# Side-chain swaps in a minibinder for a Cellvibrio NUDIX hydrolase

Target, a NUDIX family hydrolase from Cellvibrio: MTSWLFDGLAQQLTNTPLDPVNTPQAAVLVLISRGDNPSILFTKRAAHLRQHPGEVCFPGGMWEPGDDNLLVTAQREVREEIGLPARHIQLLGSLPQSHTRAGTAVTPFVAHFDAATPLQPSPDELDGIFMVPIADFRSGLQVREDCFVRHGRTLRVPVYHYQGYEIWGFTAAITAQLLLLIDRALR

Starting minibinder, 90 residues: DFLLFEMLDDFGRDTRIFSGHDLLLKLLPSVPLTVKFPGDDGADATITATITDAQKDRILANRDEFKDFDLTFTPIPGSPGKYTVTIKPK

Co-folded model of the target and the binder:
């Protein structure tokens, strides 16, 4: 069914340390639905939020005391934001950590869940959630490519459009990395 | 790969340049944008793009949305009707 996709992703994804957190760190979950039409889950942040208002993101957030590790952080945030309990999530691995200018490390975990699982988006956190089929990404959702230039280095990042949603910036960069791994897994 | 997140996350804490990016994304969705970070010393990020006369007119028709930005249109030598637009926070 989709077992080749998930097995292929797991072989390419990195192991992320699950050690206790002792510096500012954040985690997101890149959730892929299992089923006939595997799809990537995105959130649209509520317009009233202080950081990234109205932006399309993966679910996640900052580590808090009581989280044993960053995976627990991501699982806690996913349950709060979309009502998806950790027992319904099967971890495949992670994409490489990144760091903000303030030194906050961000770990994107990649996981799958059953497409039939009911979700409960939190209206305090989100304006909504949406799913983008991997097949649609592979057939072409990129409308342009933006360039980011710092210290003489140029980085090209795609911008995707789907059903009135715009996926750009950090979220698009993670999505592009994941799509490369998906392409390898499906060969 | 960590360099990608560092460059992009410089946007995540300062929403002024993101507001300019979002305005251009909605107004000119197919026009590639270049975001340049001049450094960490408090200098502002800028956005540049290559646009046509019609696209320049569209930006100017919506200038109230860009009230917090300086807009500069520089004709491109050898390309009549083409401009480099530069957007930076005031």

The binder's first helix lies across hydrophobic target residues, including Phe148, Leu155 and Phe170, with Arg101 and Arg150 nearby. Its second helix faces the target's Trp168 and a charged patch of Arg144, Asp146 and Glu166. Its first strand pairs, backbone to backbone, with target Cys147 and Val149.

All structures and binding effects here are computed predictions, with no experimental measurements behind them. Each variant is compared with its parent, the best design so far, and its swaps are carried forward only if it comes out ahead.

## 1. Leu8Trp

Problem: What does Leu8Trp, a bulkier side chain in the first helix, do?

Solution: The modelled interaction is about as strong as before. Leucine rests against target Phe148, whereas tryptophan lies against Arg150, so one contact may compensate for the other.

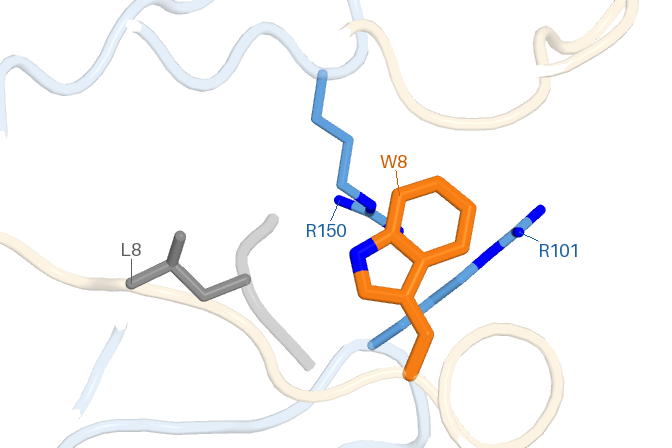
Leu8Trp near target Arg101 and Arg150, with the parent overlaid on the new pose, the old side chain gray, the new one orange and target residues blue. Here and below, any dashes link polar atoms that lie close in one sampled model; the text counts only contacts that most of the models share.

## 2. Pro32Glu

Problem: How does Pro32Glu fare in the loop before the first strand?

Solution: It comes out behind in the prediction. Proline only grazes target Arg144, Glu145 and Asp146, and the variant cannot be placed reliably. Those light contacts explain little, though proline's rigidity may help position the strand.

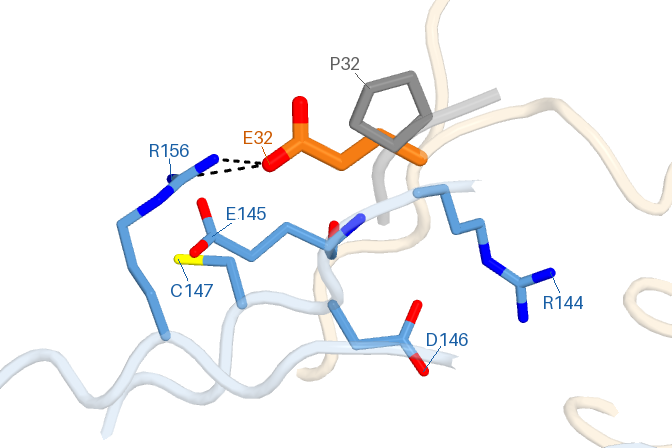
Pro32Glu beside target Arg144, Glu145, Asp146 and Cys147.

## 3. Met7Gln/Leu8Phe

Problem: What follows from Met7Gln/Leu8Phe, an amide and a ring in the first helix?

Solution: The prediction is essentially level. Methionine packs against target Phe148, Val149 and Arg150, while glutamine merely brushes Leu155, Phe170 and Ala173. Position 8 trades target Phe148 for His52 and Phe170. The binder shifts and its Glu6 gains a salt bridge to target Arg150, so gains may offset losses.

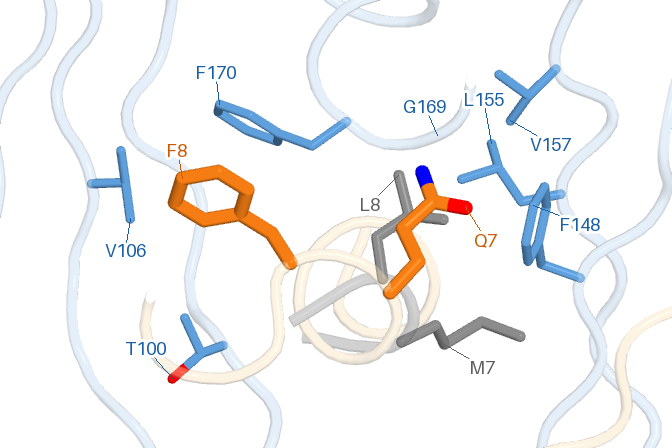
Met7Gln/Leu8Phe near target Phe148, Leu155 and Phe170, with the parent overlaid on the new pose.

## 4. Val35Asp

Problem: What happens when Val35Asp puts a charge in the first strand?

Solution: The modelled interaction gets much weaker. Valine makes backbone hydrogen bonds with target Cys147 and Val149 and leans on Phe148; the variant's placement is uncertain. Aspartate is a poor strand former and costly to bury, so it probably undermines both pairing and packing.

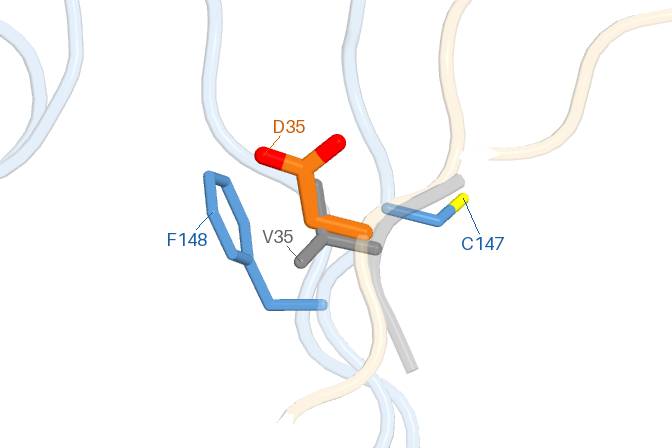
Val35Asp overlaid on the parent's pose, beside target Cys147 and Phe148.

## 5. Leu33His

Problem: How does the same strand respond to Leu33His?

Solution: Predicted binding weakens. Leucine lies against target Arg144 and Asp146, while its backbone bonds to Asp146 and Cys147. No dependable arrangement emerges with histidine, whose polar ring may fit this spot less well.

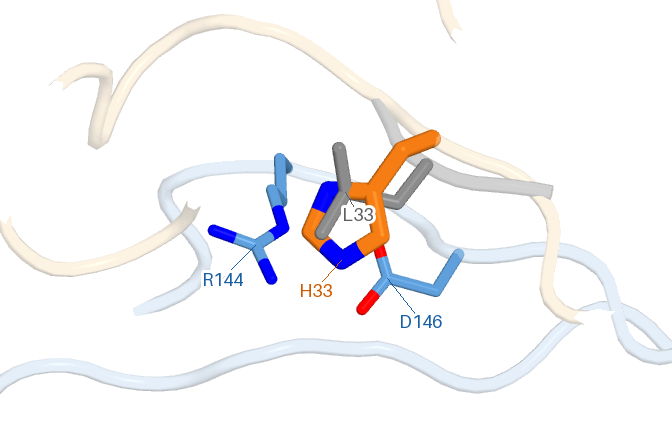
Leu33His overlaid on the parent's pose, beside target Arg144 and Asp146.

## 6. Asp14Tyr/His21Tyr

Problem: Asp14Tyr/His21Tyr places tyrosines in a loop and the second helix. What results?

Solution: The modelled interaction gets much stronger, and this variant becomes the parent. Tyr21 keeps histidine's hydrogen bond to target Asp146 and its contact with Trp168, adding packing against Asp146 and Phe148. Tyr14 just reaches target Arg150, where aspartate had no lasting contact. The larger ring at 21 plausibly fills space better, but the binder also shifts, and neither swap is tested alone.

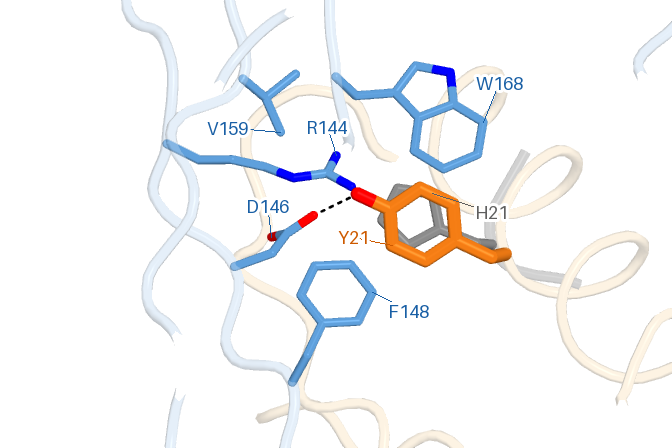
His21Tyr among target Arg144, Asp146, Phe148 and Trp168.

## 7. Leu25Ser

Problem: What does Leu25Ser, a small polar replacement in the second helix, change?

Solution: It comes out ahead in the prediction and is carried forward. Leucine's packing against target Glu166 and Trp168 gives way to hydrogen bonds with Arg144 and Glu166, and binder Tyr21 also bonds to Arg144. This charged patch appears to suit a hydroxyl better than a hydrocarbon.

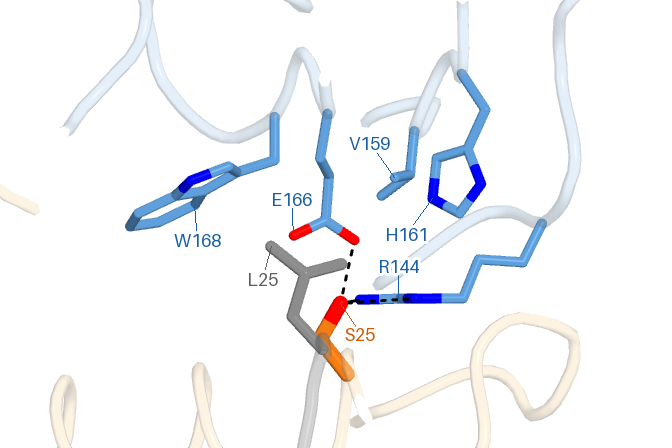
Leu25Ser facing target Arg144, Glu166 and Trp168.

## 8. Phe2Thr/Leu33Asn

Problem: Where does Phe2Thr/Leu33Asn land, with polar swaps in the first helix and strand?

Solution: It falls behind the parent in the prediction. Position 2 loses a faint contact with target His99. Asn33 preserves the backbone bonds but not leucine's packing against target Asp146. The binder moves, and its Ser25 loses the bond to target Glu166. Either swap could be responsible.

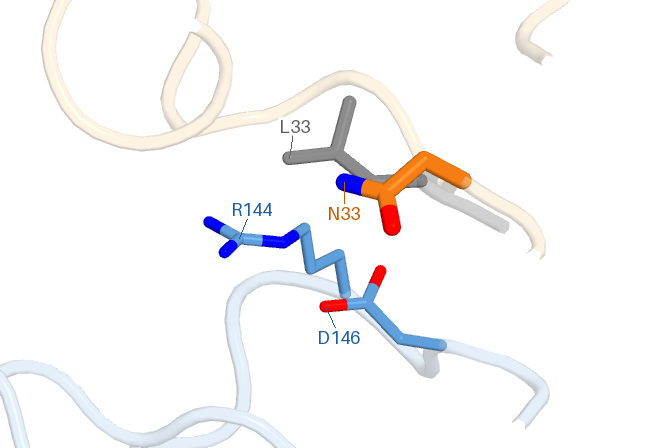
Leu33Asn beside target Arg144 and Asp146.

## 9. Phe5Tyr/Asp9Tyr

Problem: What is the effect of Phe5Tyr/Asp9Tyr in the first helix?

Solution: Predicted binding hardly changes. Position 5 keeps target Thr100 but exchanges Val106 and Phe170 for Ser98 and Thr104. Position 9 also keeps Thr100 and gains Thr104, giving up its packing and hydrogen bond with target Arg101. The trade seems roughly even.

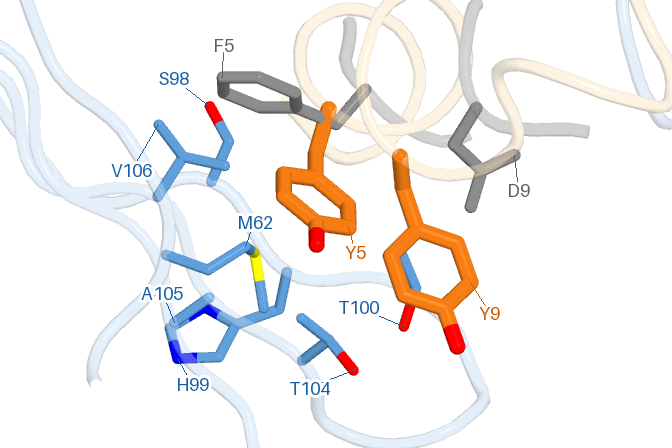
Phe5Tyr/Asp9Tyr near target Ser98, Thr100, Thr104 and Val106.

## 10. Tyr14Phe/Leu33Ile

Problem: Tyr14Phe/Leu33Ile removes a loop hydroxyl and reshapes a strand side chain. How does it compare?

Solution: The modelled interaction gets weaker. Phenylalanine cannot make the hydrogen bond that Tyr14 forms with target Arg101 in this parent. Isoleucine retains the backbone bonds but loses packing against target Asp146, and the binder repositions. Both losses may matter.

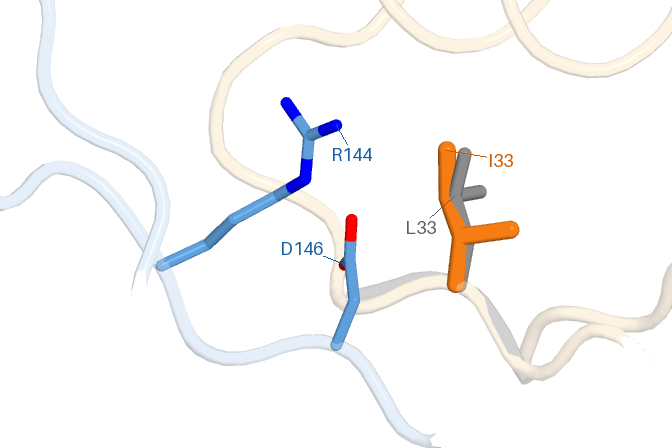
Leu33Ile next to target Arg144 and Asp146.

## 11. Phe11Ile

Problem: What happens when Phe11Ile replaces a first-helix ring with a branched chain?

Solution: The modelled interaction gets stronger, giving a new parent. Phenylalanine contacts target Gln51 and His52; isoleucine keeps His52 and reaches Phe148 and Trp168, suggesting that it nests better among these rings. Binder Met7 also gains target Val157, and binder Asp10 forms a salt bridge with target Arg150.

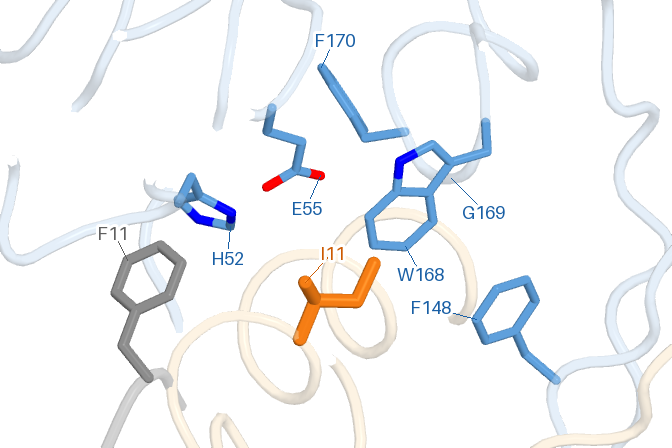
Phe11Ile among target His52, Phe148 and Trp168, with the parent overlaid on the new pose.

## 12. Leu33Lys

Problem: How does Leu33Lys, a positive charge in the first strand, fare?

Solution: The prediction puts it behind. The backbone bonds survive, but leucine's packing against target Arg144 and Asp146 is lost. Lysine's charge sits near that of Arg144, so repulsion probably adds to the cost.

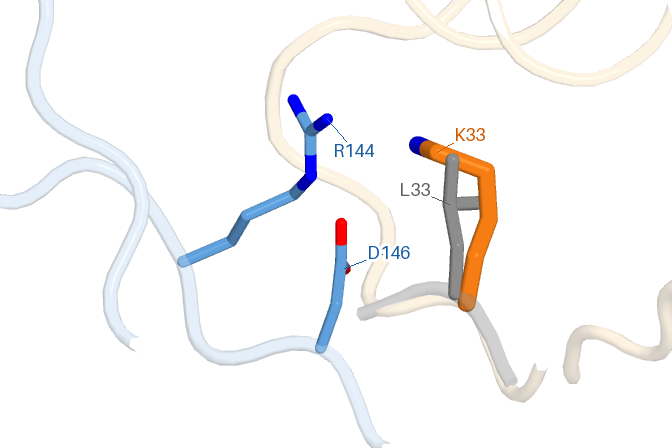
Leu33Lys beside target Arg144 and Asp146.

## 13. Asp1Met/Arg13Asn

Problem: What comes of Asp1Met/Arg13Asn, removing charges at either end of the first helix?

Solution: Predicted binding is weaker. Asp1 skims target Gln97 and Ser98, and Arg13 sits near target Arg150; neither replacement holds a contact. Removing that like charge might be expected to help, but the binder shifts, and its Leu3 and Leu4 lose target Leu155 and Ala173, respectively. The swaps' individual roles are unclear.

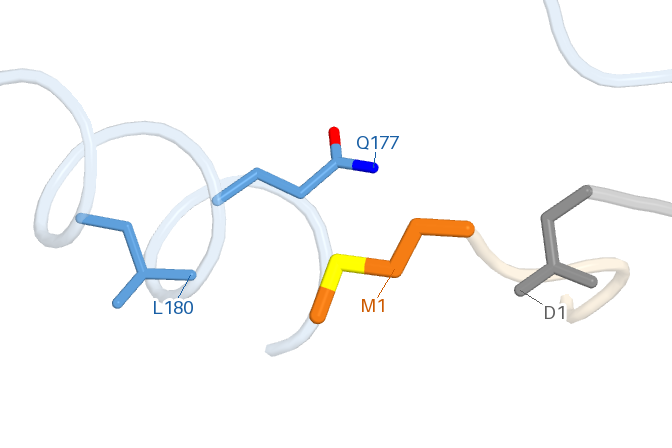
Asp1Met near target Gln177 and Leu180, with the parent overlaid on the new pose.

## 14. Ser30Asp

Problem: What does Ser30Asp do in the loop after the second helix?

Solution: The prediction is about the same. Both side chains only graze target Val143 and Arg144, so the acid seems too peripheral to benefit from the arginine's charge.

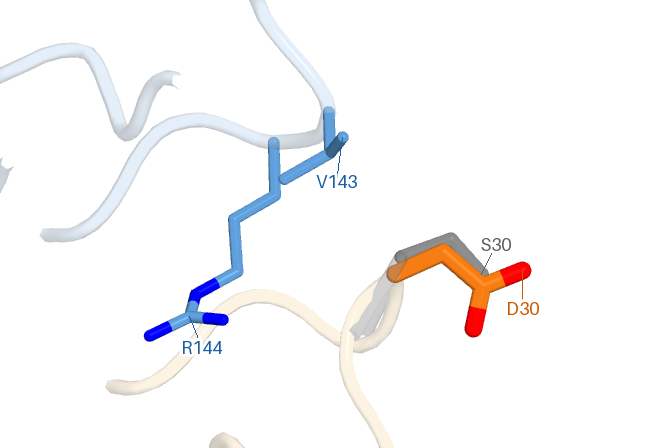
Ser30Asp near target Val143 and Arg144.

## 15. Phe5Ile/Glu6Ile

Problem: How does the first helix respond to Phe5Ile/Glu6Ile?

Solution: This variant comes out behind in the prediction. Phe5 covers target Ser98, Thr100, Thr104, Ala105 and Val106, while Ile5 scarcely meets Phe170. Ile6 forfeits glutamate's salt bridges to target Arg150 and Arg153, and the binder moves. Lost packing and lost charge pairing could both contribute.

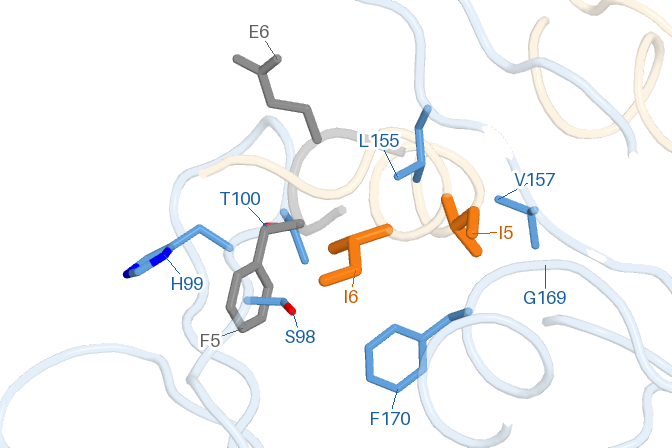
Phe5Ile/Glu6Ile near target Ser98, Thr100 and Phe170, with the parent overlaid on the new pose.

## 16. Phe5Tyr

Problem: What does Phe5Tyr do by itself?

Solution: The modelled interaction holds roughly steady. Tyrosine keeps target Ser98, Thr100 and Val106 while releasing Thr104 and Ala105. The shared aromatic ring appears to be what counts, with no net gain from the hydroxyl.

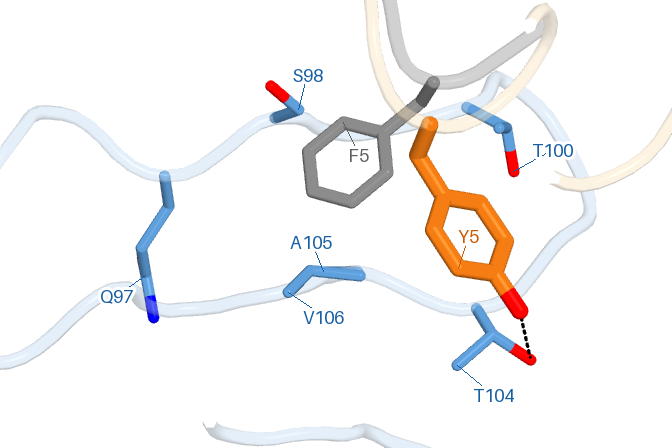
Phe5Tyr among target Ser98, Thr100, Thr104 and Val106.

## 17. Leu8Lys

Problem: What follows when Leu8Lys adds a charge midway along the first helix?

Solution: The modelled interaction weakens. Leucine rests on target Phe170, whereas lysine finds no stable partner. The binder shifts, and its Leu3 and Leu4 lose target Leu155. Since tryptophan and phenylalanine are tolerated here in an earlier parent, hydrophobic character probably matters more than exact shape.

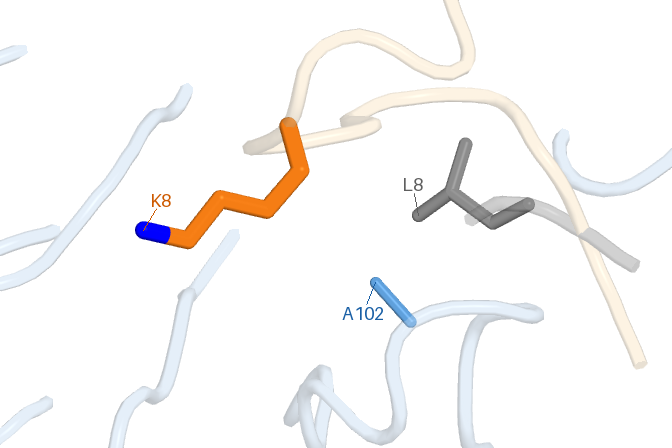
Leu8Lys near target Ala102, with the parent overlaid on the new pose.

## 18. Ile11Asn/Arg13Asn

Problem: How does Ile11Asn/Arg13Asn, two amides in the first helix, compare?

Solution: It trails the parent in the prediction. Asn11 loses isoleucine's contacts with target His52, Phe148 and Trp168, position 13 no longer approaches target Arg150, and the binder resettles. A polar group likely suits the aromatic cluster poorly, though Arg13Asn may share the blame.

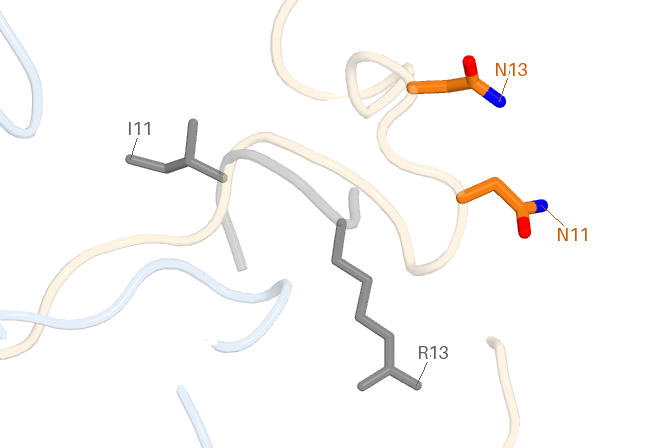
Ile11Asn/Arg13Asn with the parent overlaid on the new pose and no target residue close enough to draw.

## The resulting design and the target's preferences

The best design is variant 11, which carries Phe11Ile/Asp14Tyr/His21Tyr/Leu25Ser. It comes out far ahead of the start in the prediction, with a confidently modelled interface.

Its sequence: DFLLFEMLDDIGRYTRIFSGYDLLSKLLPSVPLTVKFPGDDGADATITATITDAQKDRILANRDEFKDFDLTFTPIPGSPGKYTVTIKPK

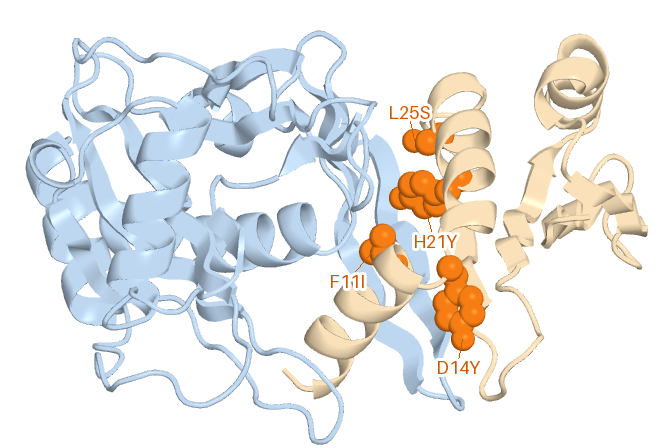
The final complex, with the target pale blue, the binder pale orange and side chains that differ from the start as orange spheres.

On the binder's first helix, the predictions favor a hydrophobic face: an aromatic ring at 5, a nonpolar residue at 8, and isoleucine at 11 against target His52, Phe148 and Trp168. Binder Leu3, Leu4 and Met7 extend that face, while Glu6 and Asp10 pair with target arginines.

On the second helix, they favor a small hydrogen-bonding residue at 25 for target Arg144 and Glu166. Tyrosine at 21 is favored together with tyrosine at loop position 14, although their contributions are not separated.

At the strand, they favor Pro32 leading into Leu33 and Val35, which combine side-chain packing with backbone pairing to target Cys147 and Val149. Swaps to avoid on this evidence are charges at 8, 32, 33 or 35, and probably a polar residue at 11. Every variant that replaces Leu33 is predicted to bind more weakly, even when the backbone bonds remain.